# Side-chain swaps in a nanobody directed at a DUF7662 domain

The target is a DUF7662 domain-containing protein from Alphaproteobacteria.

Target sequence: MSAPRYARLRAYLAGLEGDPATLTFETIEEIVGGELPEAARADEDWWSNEPGQIVRRQTEGWLDAGYIVADVDLERGVARFVED

Starting nanobody, numbered sequentially along the chain: QVQLVESGGGSVQPGESLRLSCQASGRFYGPLINAWYRQAPGKQRELVARILIGDETNYGDSAWGRFTISRDNTRNTVYLQMTSLNVEDTAVYYCNGLFVDPVNPDSVEPYWGRGTQVTVSS

Structure prediction before any mutation:
């Protein structure tokens, strides 16, 4: 199994030119070409926009495109991205 | 490398319809996004329609519910069905796509067609 390629998510969101995107976890996995880690499905903090004490690799996928995660619904497996 | 070729442009009268096609060829996975843009003389290029992975669609303000983007993945072709055309729709229409490079799968690259002219005049 490949690790997710968050640079693909960055390119995808950049291609939306500021439009919001609501993506299921399954769609995100299709974009990044790999499975999201269990933490993404279980812990809302995984989706945090703050850099924190530890650099989060997944934030490359949205912060570097000029987006933030506005909402995540772990029960439905959906994340909403908006232009920062 | 991907090549995108538009077709179906032409001259029509107000109120008429056109269907644009864009065929992708080359080596690629995807696309993650397909889109149509347009540029009228002296204006900035603007989004007309976008079809995303999973077939969700977005439309620019200029479409006004008159245009429909669709895709046939078995033919690697994206369509723009345009109805109720008016003179403000006169522009060069460009196909755009975001594709995964099969040789370098970390790389995702946008490609543009050369455009097809649509002219709406009385």
């Amino acid at each position: 199994m490949s690790a997710p390629r968050y640079a693909r998510l960055r390119a995808y969101l950049a291609g939306l030119e500021g439009d919001p995107a609501t993506l299921t976890f399954e769609t995100i996995e299709e974009i990044v070409g790999g499975e999201l880690p269990e933490a993404a499905r279980a812990d809302e903090d995984w989706w945090s926009n703050e850099p924190g004490q530890i650099v989060r690799r997944q934030t490359e996928g949205w912060l570097d495109a000029g987006y933030i995660v506005a909402d995540v619904d772990l029960e439905r497996g959906v994340a909403r991205f908006v232009e920062d | 490398q991907v090549q995108l070729v538009e077709s179906g442009g032409g001259s029509v009268q107000p109120g008429e319809s056109l269907r644009l096609s864009c065929q992708a060829s080359g080596r690629f996975y995807g696309p993650l996004i397909n889109a149509w843009y347009r540029q009228a003389p002296g204006k900035q290029r603007e989004l007309v329609a976008r079809i995303l992975i999973g077939d969700e669609t977005n439309y620019g303000d200029s479409a006004w519910g008159r245009f429909t983007i669709s895709r046939d993945n078995t033919r690697n072709t994206v369509y723009l069905q345009m109805t109720s055309l008016n003179v403000e729709d006169t522009a060069v229409y460009y196909c755009n796509g975001l594709f995964v490079d099969p040789v370098n799968p970390d790389s995702v690259e946008p490609y543009w067609g050369r455009g097809t002219q649509v002219t709406v005049s009385s």

All structures and outcomes described here are computed predictions, and none has been checked by experiment.

1. The first step makes three swaps, L32G, I33F and I53V, in the starting design, which serves as the parent (the best design so far). The binder's Leu32 grazes target Tyr12 and Ile31, its Ile33 rests against Tyr12 and Gly15, and its Ile53 lies on Tyr12, Glu30 and Ile31. The variant ranks far worse and is dropped. It cannot be placed reliably on the target, perhaps because the hydrophobic surface facing Tyr12 has changed shape, though no single swap can be blamed.

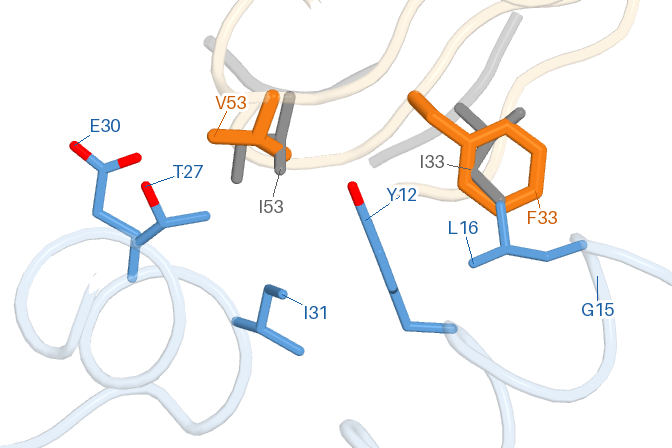
I53V and I33F near target Tyr12, Gly15, Glu30 and Ile31, with old side chains in gray, new ones in orange and target residues in blue. Dashes in these pictures mark polar contacts in a single prediction; the text follows the consensus of the predictions, so the two can differ.

2. L98F enlarges a binder residue in CDR3 that only brushes target Ala11 and Tyr12. The swap is computed to be strongly unfavorable. Phe98 reaches target Gly15, but the binder's Arg50 loses its salt bridge to Glu17, suggesting that the ring makes room for itself at the expense of a charge pair elsewhere.

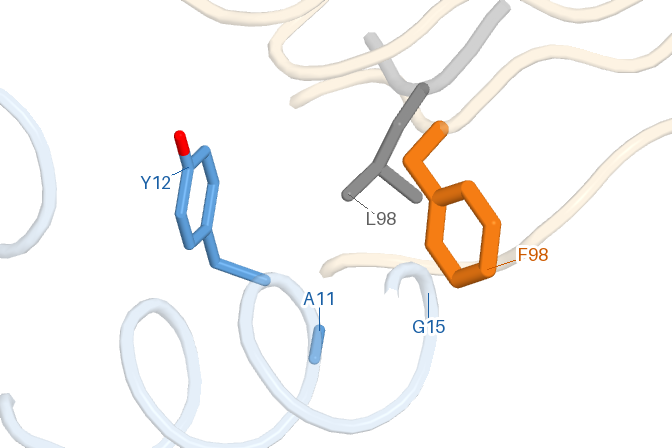
L98F beside target Ala11, Tyr12 and Gly15.

3. I33S puts a small polar side chain in CDR1, where the binder's isoleucine covers target Tyr12 and Gly15. This design ranks far worse than the parent, and no dependable binding arrangement emerges. Glycine leaves the target's helix surface exposed, and serine is probably too short and too polar to cover it as isoleucine does.

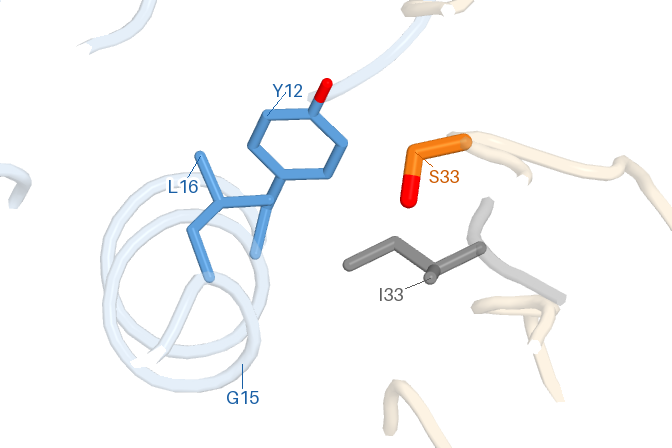
I33S with target Tyr12, Gly15 and Leu16.

4. L52F and I53V alter neighbors in the binder's CDR2, where Leu52 contacts target Leu16 and Ile53 meets Tyr12, Glu30 and Ile31. Together they are computed to be highly unfavorable, and the nanobody's position becomes uncertain. Both swaps preserve hydrophobic character, so side-chain size or shape is the likelier problem.

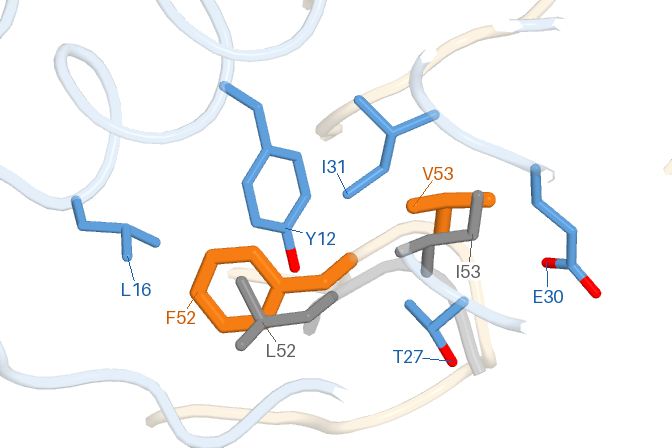
I53V and L52F facing target Tyr12, Leu16, Glu30 and Ile31.

5. In CDR3, V100Y replaces a valine in light contact with target Arg8, while D106G replaces an aspartate that forms a salt bridge with target Arg5. The pair ranks far worse, with no trustworthy model of the complex. Glycine gives up the negative charge and may loosen the loop, and tyrosine may crowd Arg8, but these effects cannot be separated.

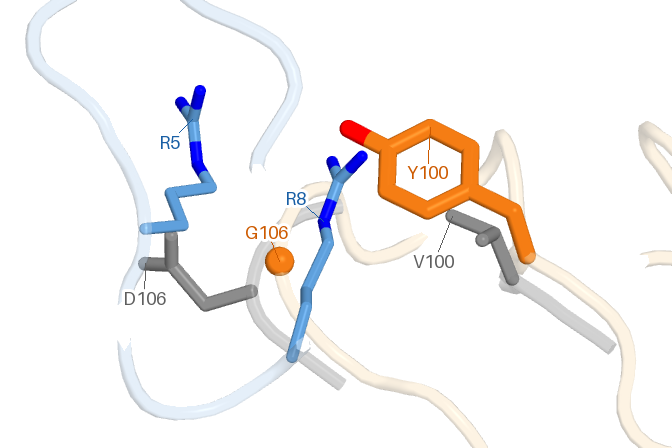
D106G and V100Y, overlaid on the parent's pose, near target Arg5 and Arg8.

6. L98F is now combined with D106P, changing the binder's leucine near target Ala11 and Tyr12 and its aspartate paired with Arg5. The result is computed to be strongly unfavorable, and its contacts cannot be assigned. Proline cannot form the salt bridge, but L98F is already costly alone, so this step says little about position 106.

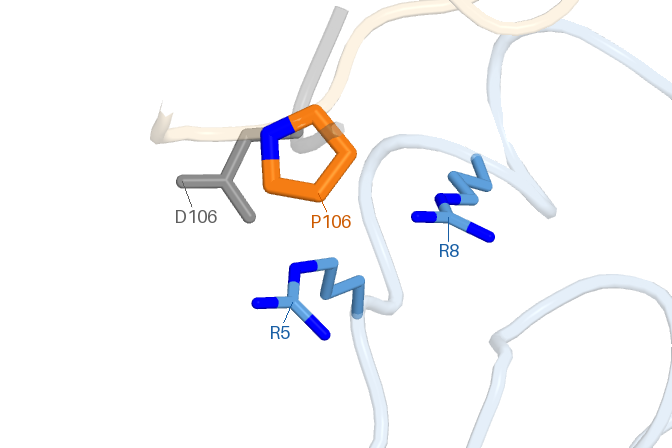
D106P superimposed on the parent's pose, with target Arg5 and Arg8.

7. R50K exchanges one positive side chain for another in CDR2. The binder's Arg50 lies against target Leu16 and forms salt bridges with Glu17 and Asp19 in the adjoining loop. Lysine ranks far worse and leaves the docking unresolved. Charge alone appears insufficient: arginine's broad guanidinium group can share hydrogen bonds between carboxylates in a way that lysine's single amine probably cannot match.

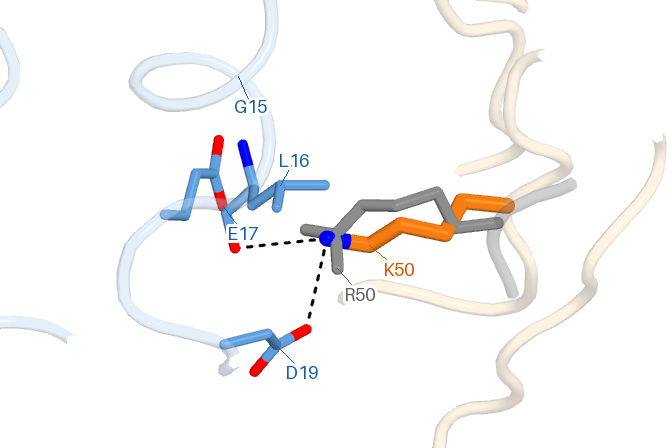
R50K among target Gly15, Leu16, Glu17 and Asp19.

8. L32I changes the binder leucine that skims target Tyr12 and Ile31, and R50H changes the arginine that bridges Glu17 and Asp19. The combination is computed to be very unfavorable, with no reliable placement. Histidine is shorter than arginine and mostly neutral, which could account for the loss, although L32I may contribute.

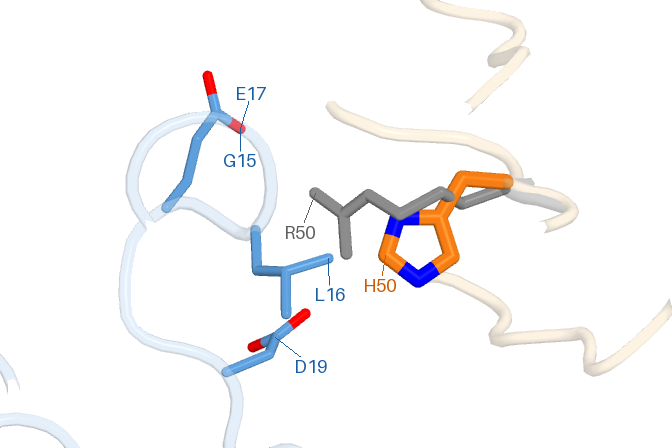
R50H laid onto the parent's pose, beside target Leu16, Glu17 and Asp19.

9. L32Y, L52I and D106L place one swap in each binding loop. In the parent, Leu32 lightly touches target Tyr12 and Ile31, Leu52 sits against Leu16, and Asp106 pairs with Arg5. The variant ranks far worse, and its interface cannot be modelled with confidence. Offering leucine to a charged arginine is one plausible cost, and reshaping the hydrophobic contacts is another.

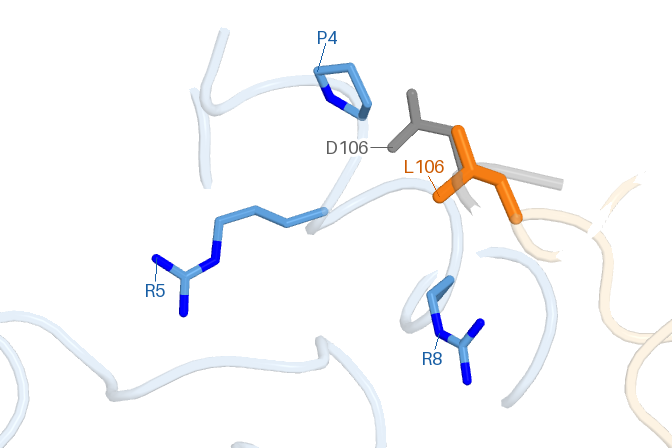
D106L next to target Pro4, Arg5 and Arg8.

10. I53Y introduces a ring where the binder meets target Tyr12, Glu30 and Ile31, and P105E replaces a CDR3 proline whose backbone hydrogen-bonds to target Arg8. These swaps are computed to be strongly unfavorable, and the starting design remains the parent. No convincing complex is found. Tyrosine may be too large for the isoleucine's site, but an effect of glutamate on the loop cannot be excluded.

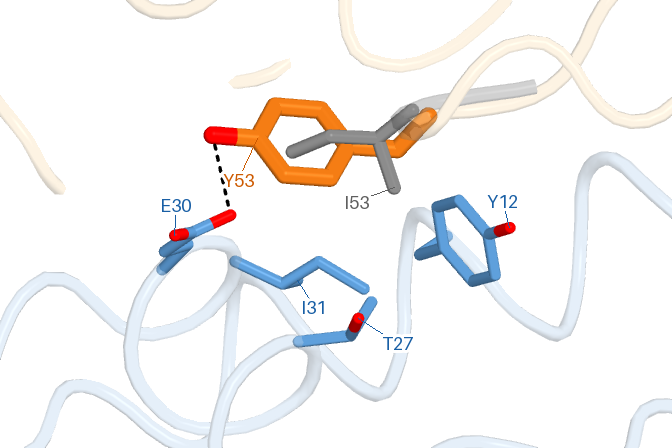
I53Y with target Tyr12, Thr27, Glu30 and Ile31.

11. N58H replaces a CDR2 asparagine that makes glancing contact with target Asp19. The design ranks better and becomes the parent. His58 touches Asp19 and also the target's Pro20, both lightly. The imidazole may suit this loop by offering more surface and a hydrogen-bond donor near the carboxylate, though such slight contacts explain the gain only in part.

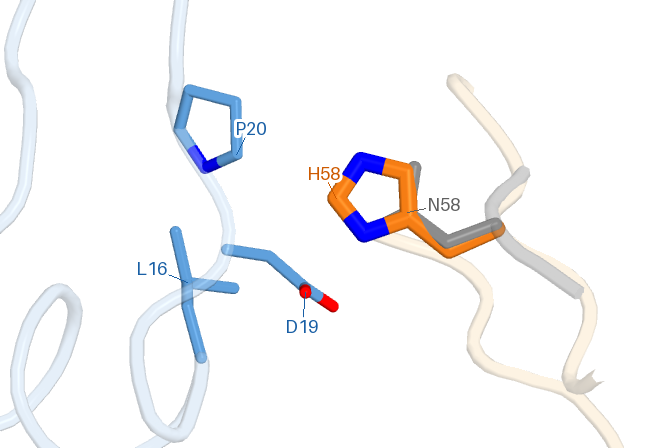
N58H near target Leu16, Asp19 and Pro20.

12. I33P, R50K and L52P change the binder residues that respectively cover target Tyr12 and Gly15, bridge Glu17 and Asp19, and lean on Leu16. Against the new parent, the variant ranks far worse and has no well-defined position on the target. R50K is damaging by itself in step 7, and the prolines may also distort the backbone that presents these side chains.

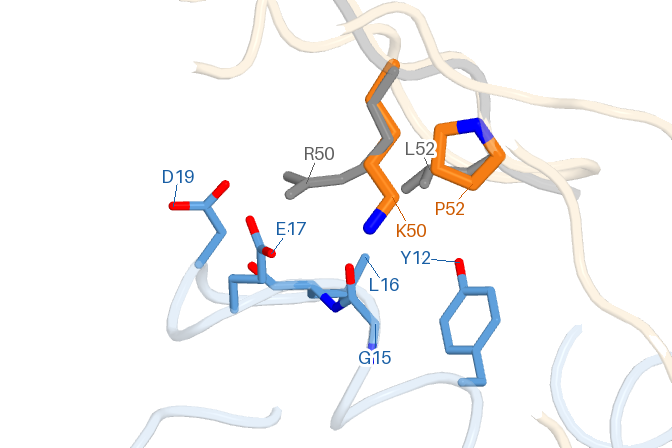
R50K and L52P, overlaid on the parent's pose, with target Tyr12, Leu16, Glu17 and Asp19.

13. G54D adds a side chain at a CDR2 position with no persistent target contact. It comes with P105L, at a binder proline that in this parent rests on target Arg5 and hydrogen-bonds through its backbone to Arg8. The pair is computed to be favorable, and both swaps are carried forward. Asp54 now brushes target Thr22, Leu23 and Thr27, while Leu105 preserves the proline's contacts. The gain could come from the wider CDR2 footprint, a better-fitting CDR3, or both.

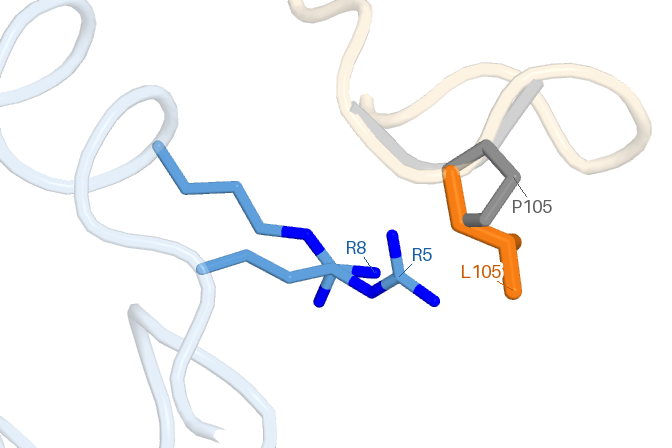
P105L alongside target Arg5 and Arg8.

14. R50S shortens the binder arginine that contacts target Leu16, pairs with Glu17 and Asp19, and here also hydrogen-bonds to the backbone of Gly15. Serine ranks far worse, and no credible binding geometry remains. It has neither the charge nor the length of arginine, supporting the inference that this acidic loop calls for a guanidinium group.

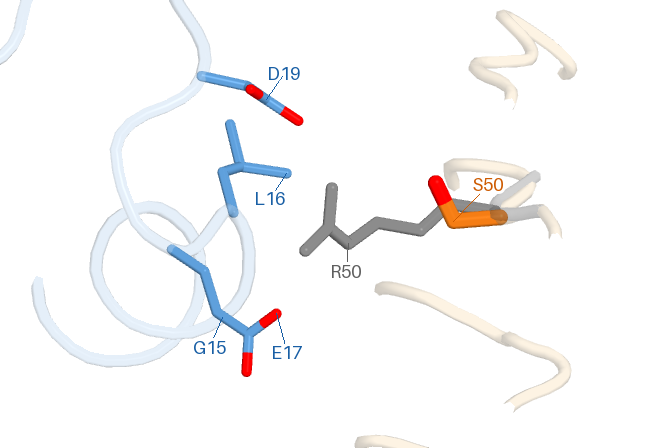
R50S placed on the parent's pose, with target Gly15, Leu16, Glu17 and Asp19.

15. I33F, R50H and L105Q are made together. The parent's Ile33 lies on target Tyr12 and Gly15, its Arg50 engages Gly15, Leu16, Glu17 and Asp19, and its Leu105 contacts Arg5 and Arg8. The set is computed to be highly unfavorable and cannot be docked with confidence. Losing Arg50 is probably enough to explain this, so the other swaps cannot be judged individually.

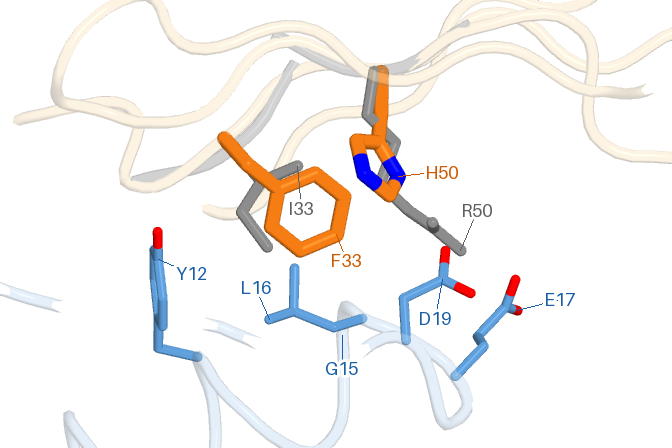
R50H and I33F superimposed on the parent's pose, near target Tyr12, Gly15, Glu17 and Asp19.

16. L52F enlarges the binder residue next to target Leu16, while I53T makes the one facing Tyr12, Glu30 and Ile31 smaller and more polar. The design ranks far worse, and its contacts are left undetermined. As in step 4, the cause may be crowding by Phe52, poorer hydrophobic coverage at position 53, or a mixture.

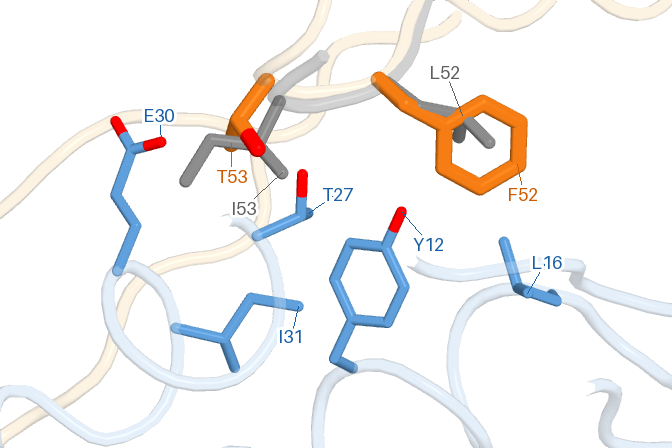
I53T and L52F laid onto the parent's pose, facing target Tyr12, Leu16, Glu30 and Ile31.

17. G30L and P31I in CDR1, with P102A in CDR3, replace binder residues that have no lasting contact with the target. The variant ranks better, and all three swaps pass into the parent. Of the new residues, only Leu30 reaches the target, grazing Arg8 and Glu30. Elsewhere, however, binder Tyr29 settles against target Arg8, binder Leu32 against target Ile31, and binder Leu52 against target Tyr12. Glycine and proline strongly influence backbone shape, so replacing them may let existing side chains sit closer, though the credit cannot be divided.

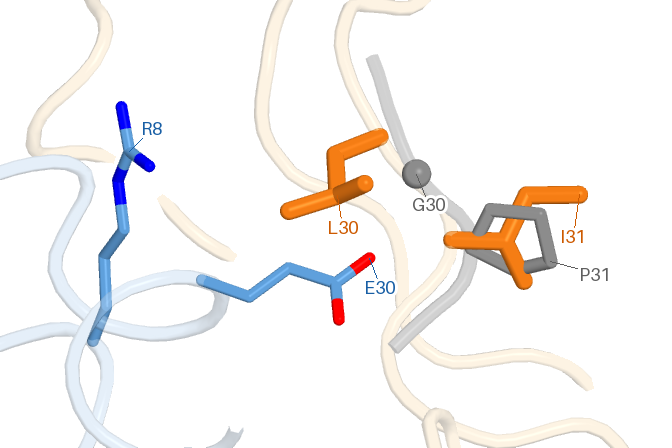
G30L and P31I near target Arg8 and Glu30.

18. Y29Q, L32F and L52F follow. In the parent, Tyr29 rests on target Arg8, Leu32 on target Tyr12 and Ile31, and Leu52 on target Tyr12 and Leu16. The combination is computed to be strongly unfavorable. Gln29 hydrogen-bonds to Arg8, Phe32 adds a contact with Arg8, and binder Asp106 reaches target Pro4. Against this, the binder's Phe52 and Ile33 both lose Tyr12, its framework Tyr37 loses a hydrogen bond to Glu17, and its Arg50 no longer lies against Leu16. The larger rings may push the central surfaces apart, a cost that new peripheral contacts apparently do not repay.

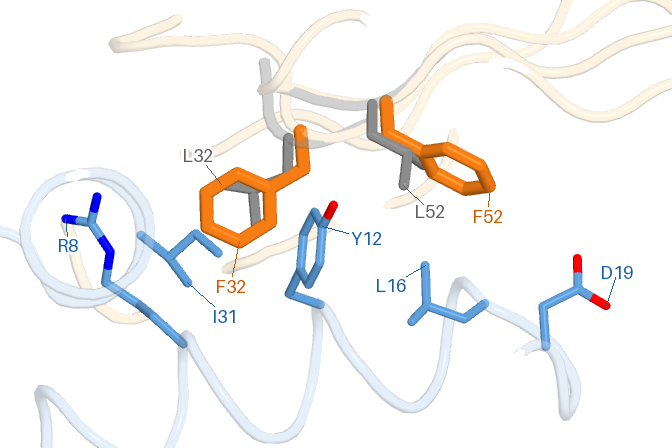
L32F and L52F with target Arg8, Tyr12, Leu16 and Ile31.

19. Y29H puts a smaller ring in place of the CDR1 tyrosine that lies against target Arg8. The variant ranks about level with the parent, which is retained. His29 only grazes Arg8, suggesting that close packing at this position contributes little.

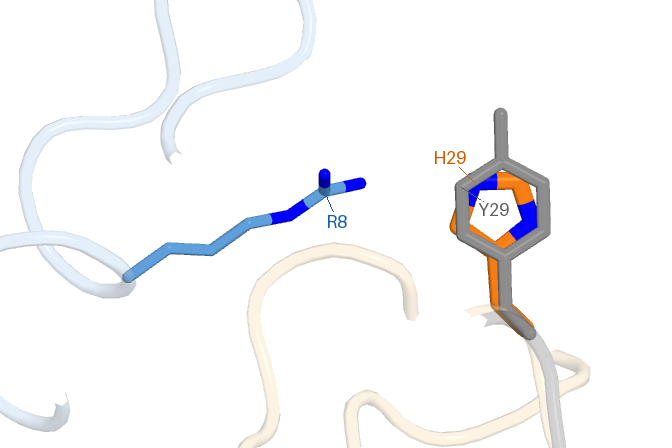
Y29H beside target Arg8.

The best design overall is the one from step 17, carrying G30L, P31I, G54D, N58H, P102A and P105L. It ranks far better than the starting nanobody, and its interface is predicted with confidence.

Final sequence: QVQLVESGGGSVQPGESLRLSCQASGRFYLILINAWYRQAPGKQRELVARILIDDETHYGDSAWGRFTISRDNTRNTVYLQMTSLNVEDTAVYYCNGLFVDAVNLDSVEPYWGRGTQVTVSS

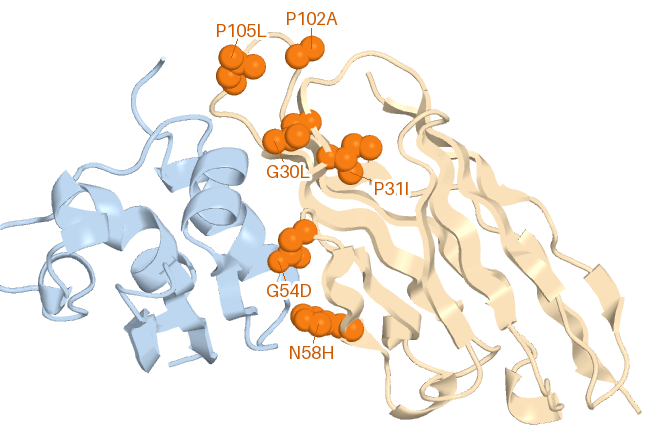
The whole final complex, with the target in pale blue, the binder in pale orange and side chains that differ from the start as orange spheres.

Against this target, the predictions favor a binder that covers the helical surface around Tyr12 with medium-sized aliphatic side chains. The binder's Leu32, Ile33, Leu52 and Ile53 all meet that tyrosine, and between them they extend over target Gly15, Leu16, Glu30 and Ile31. Beside this patch, the target's acidic loop is best served by arginine at binder position 50, which pairs with Glu17 and Asp19 and, in the final model, hydrogen-bonds to the backbone of Leu16. Binder Tyr37 and His58 support it with hydrogen bonds to Glu17 and Asp19, respectively.

The target's Arg5 and Arg8 are met mainly by CDR3. The favored design keeps an acidic residue, Asp106, opposite Arg5, with nonpolar Leu105 against the same arginine and its backbone hydrogen-bonded to Arg8. Binder Val100 and Val108 also lie against Arg8, while position 29 accepts either tyrosine or histidine.

The predictions disfavor replacing the binder's Arg50, even with lysine, and also disfavor serine at 33 and phenylalanine at 98. Aromatic residues at 32, 33, 52 or 53, smaller residues at 53 and removal of Asp106 appear only in poorly ranked designs, although always alongside other swaps. What the predictions reward is an intact central interface with changes around its rim, such as histidine at 58 and the combined swaps that replace loop glycines and prolines, one of which leaves Asp54 resting on target Thr27.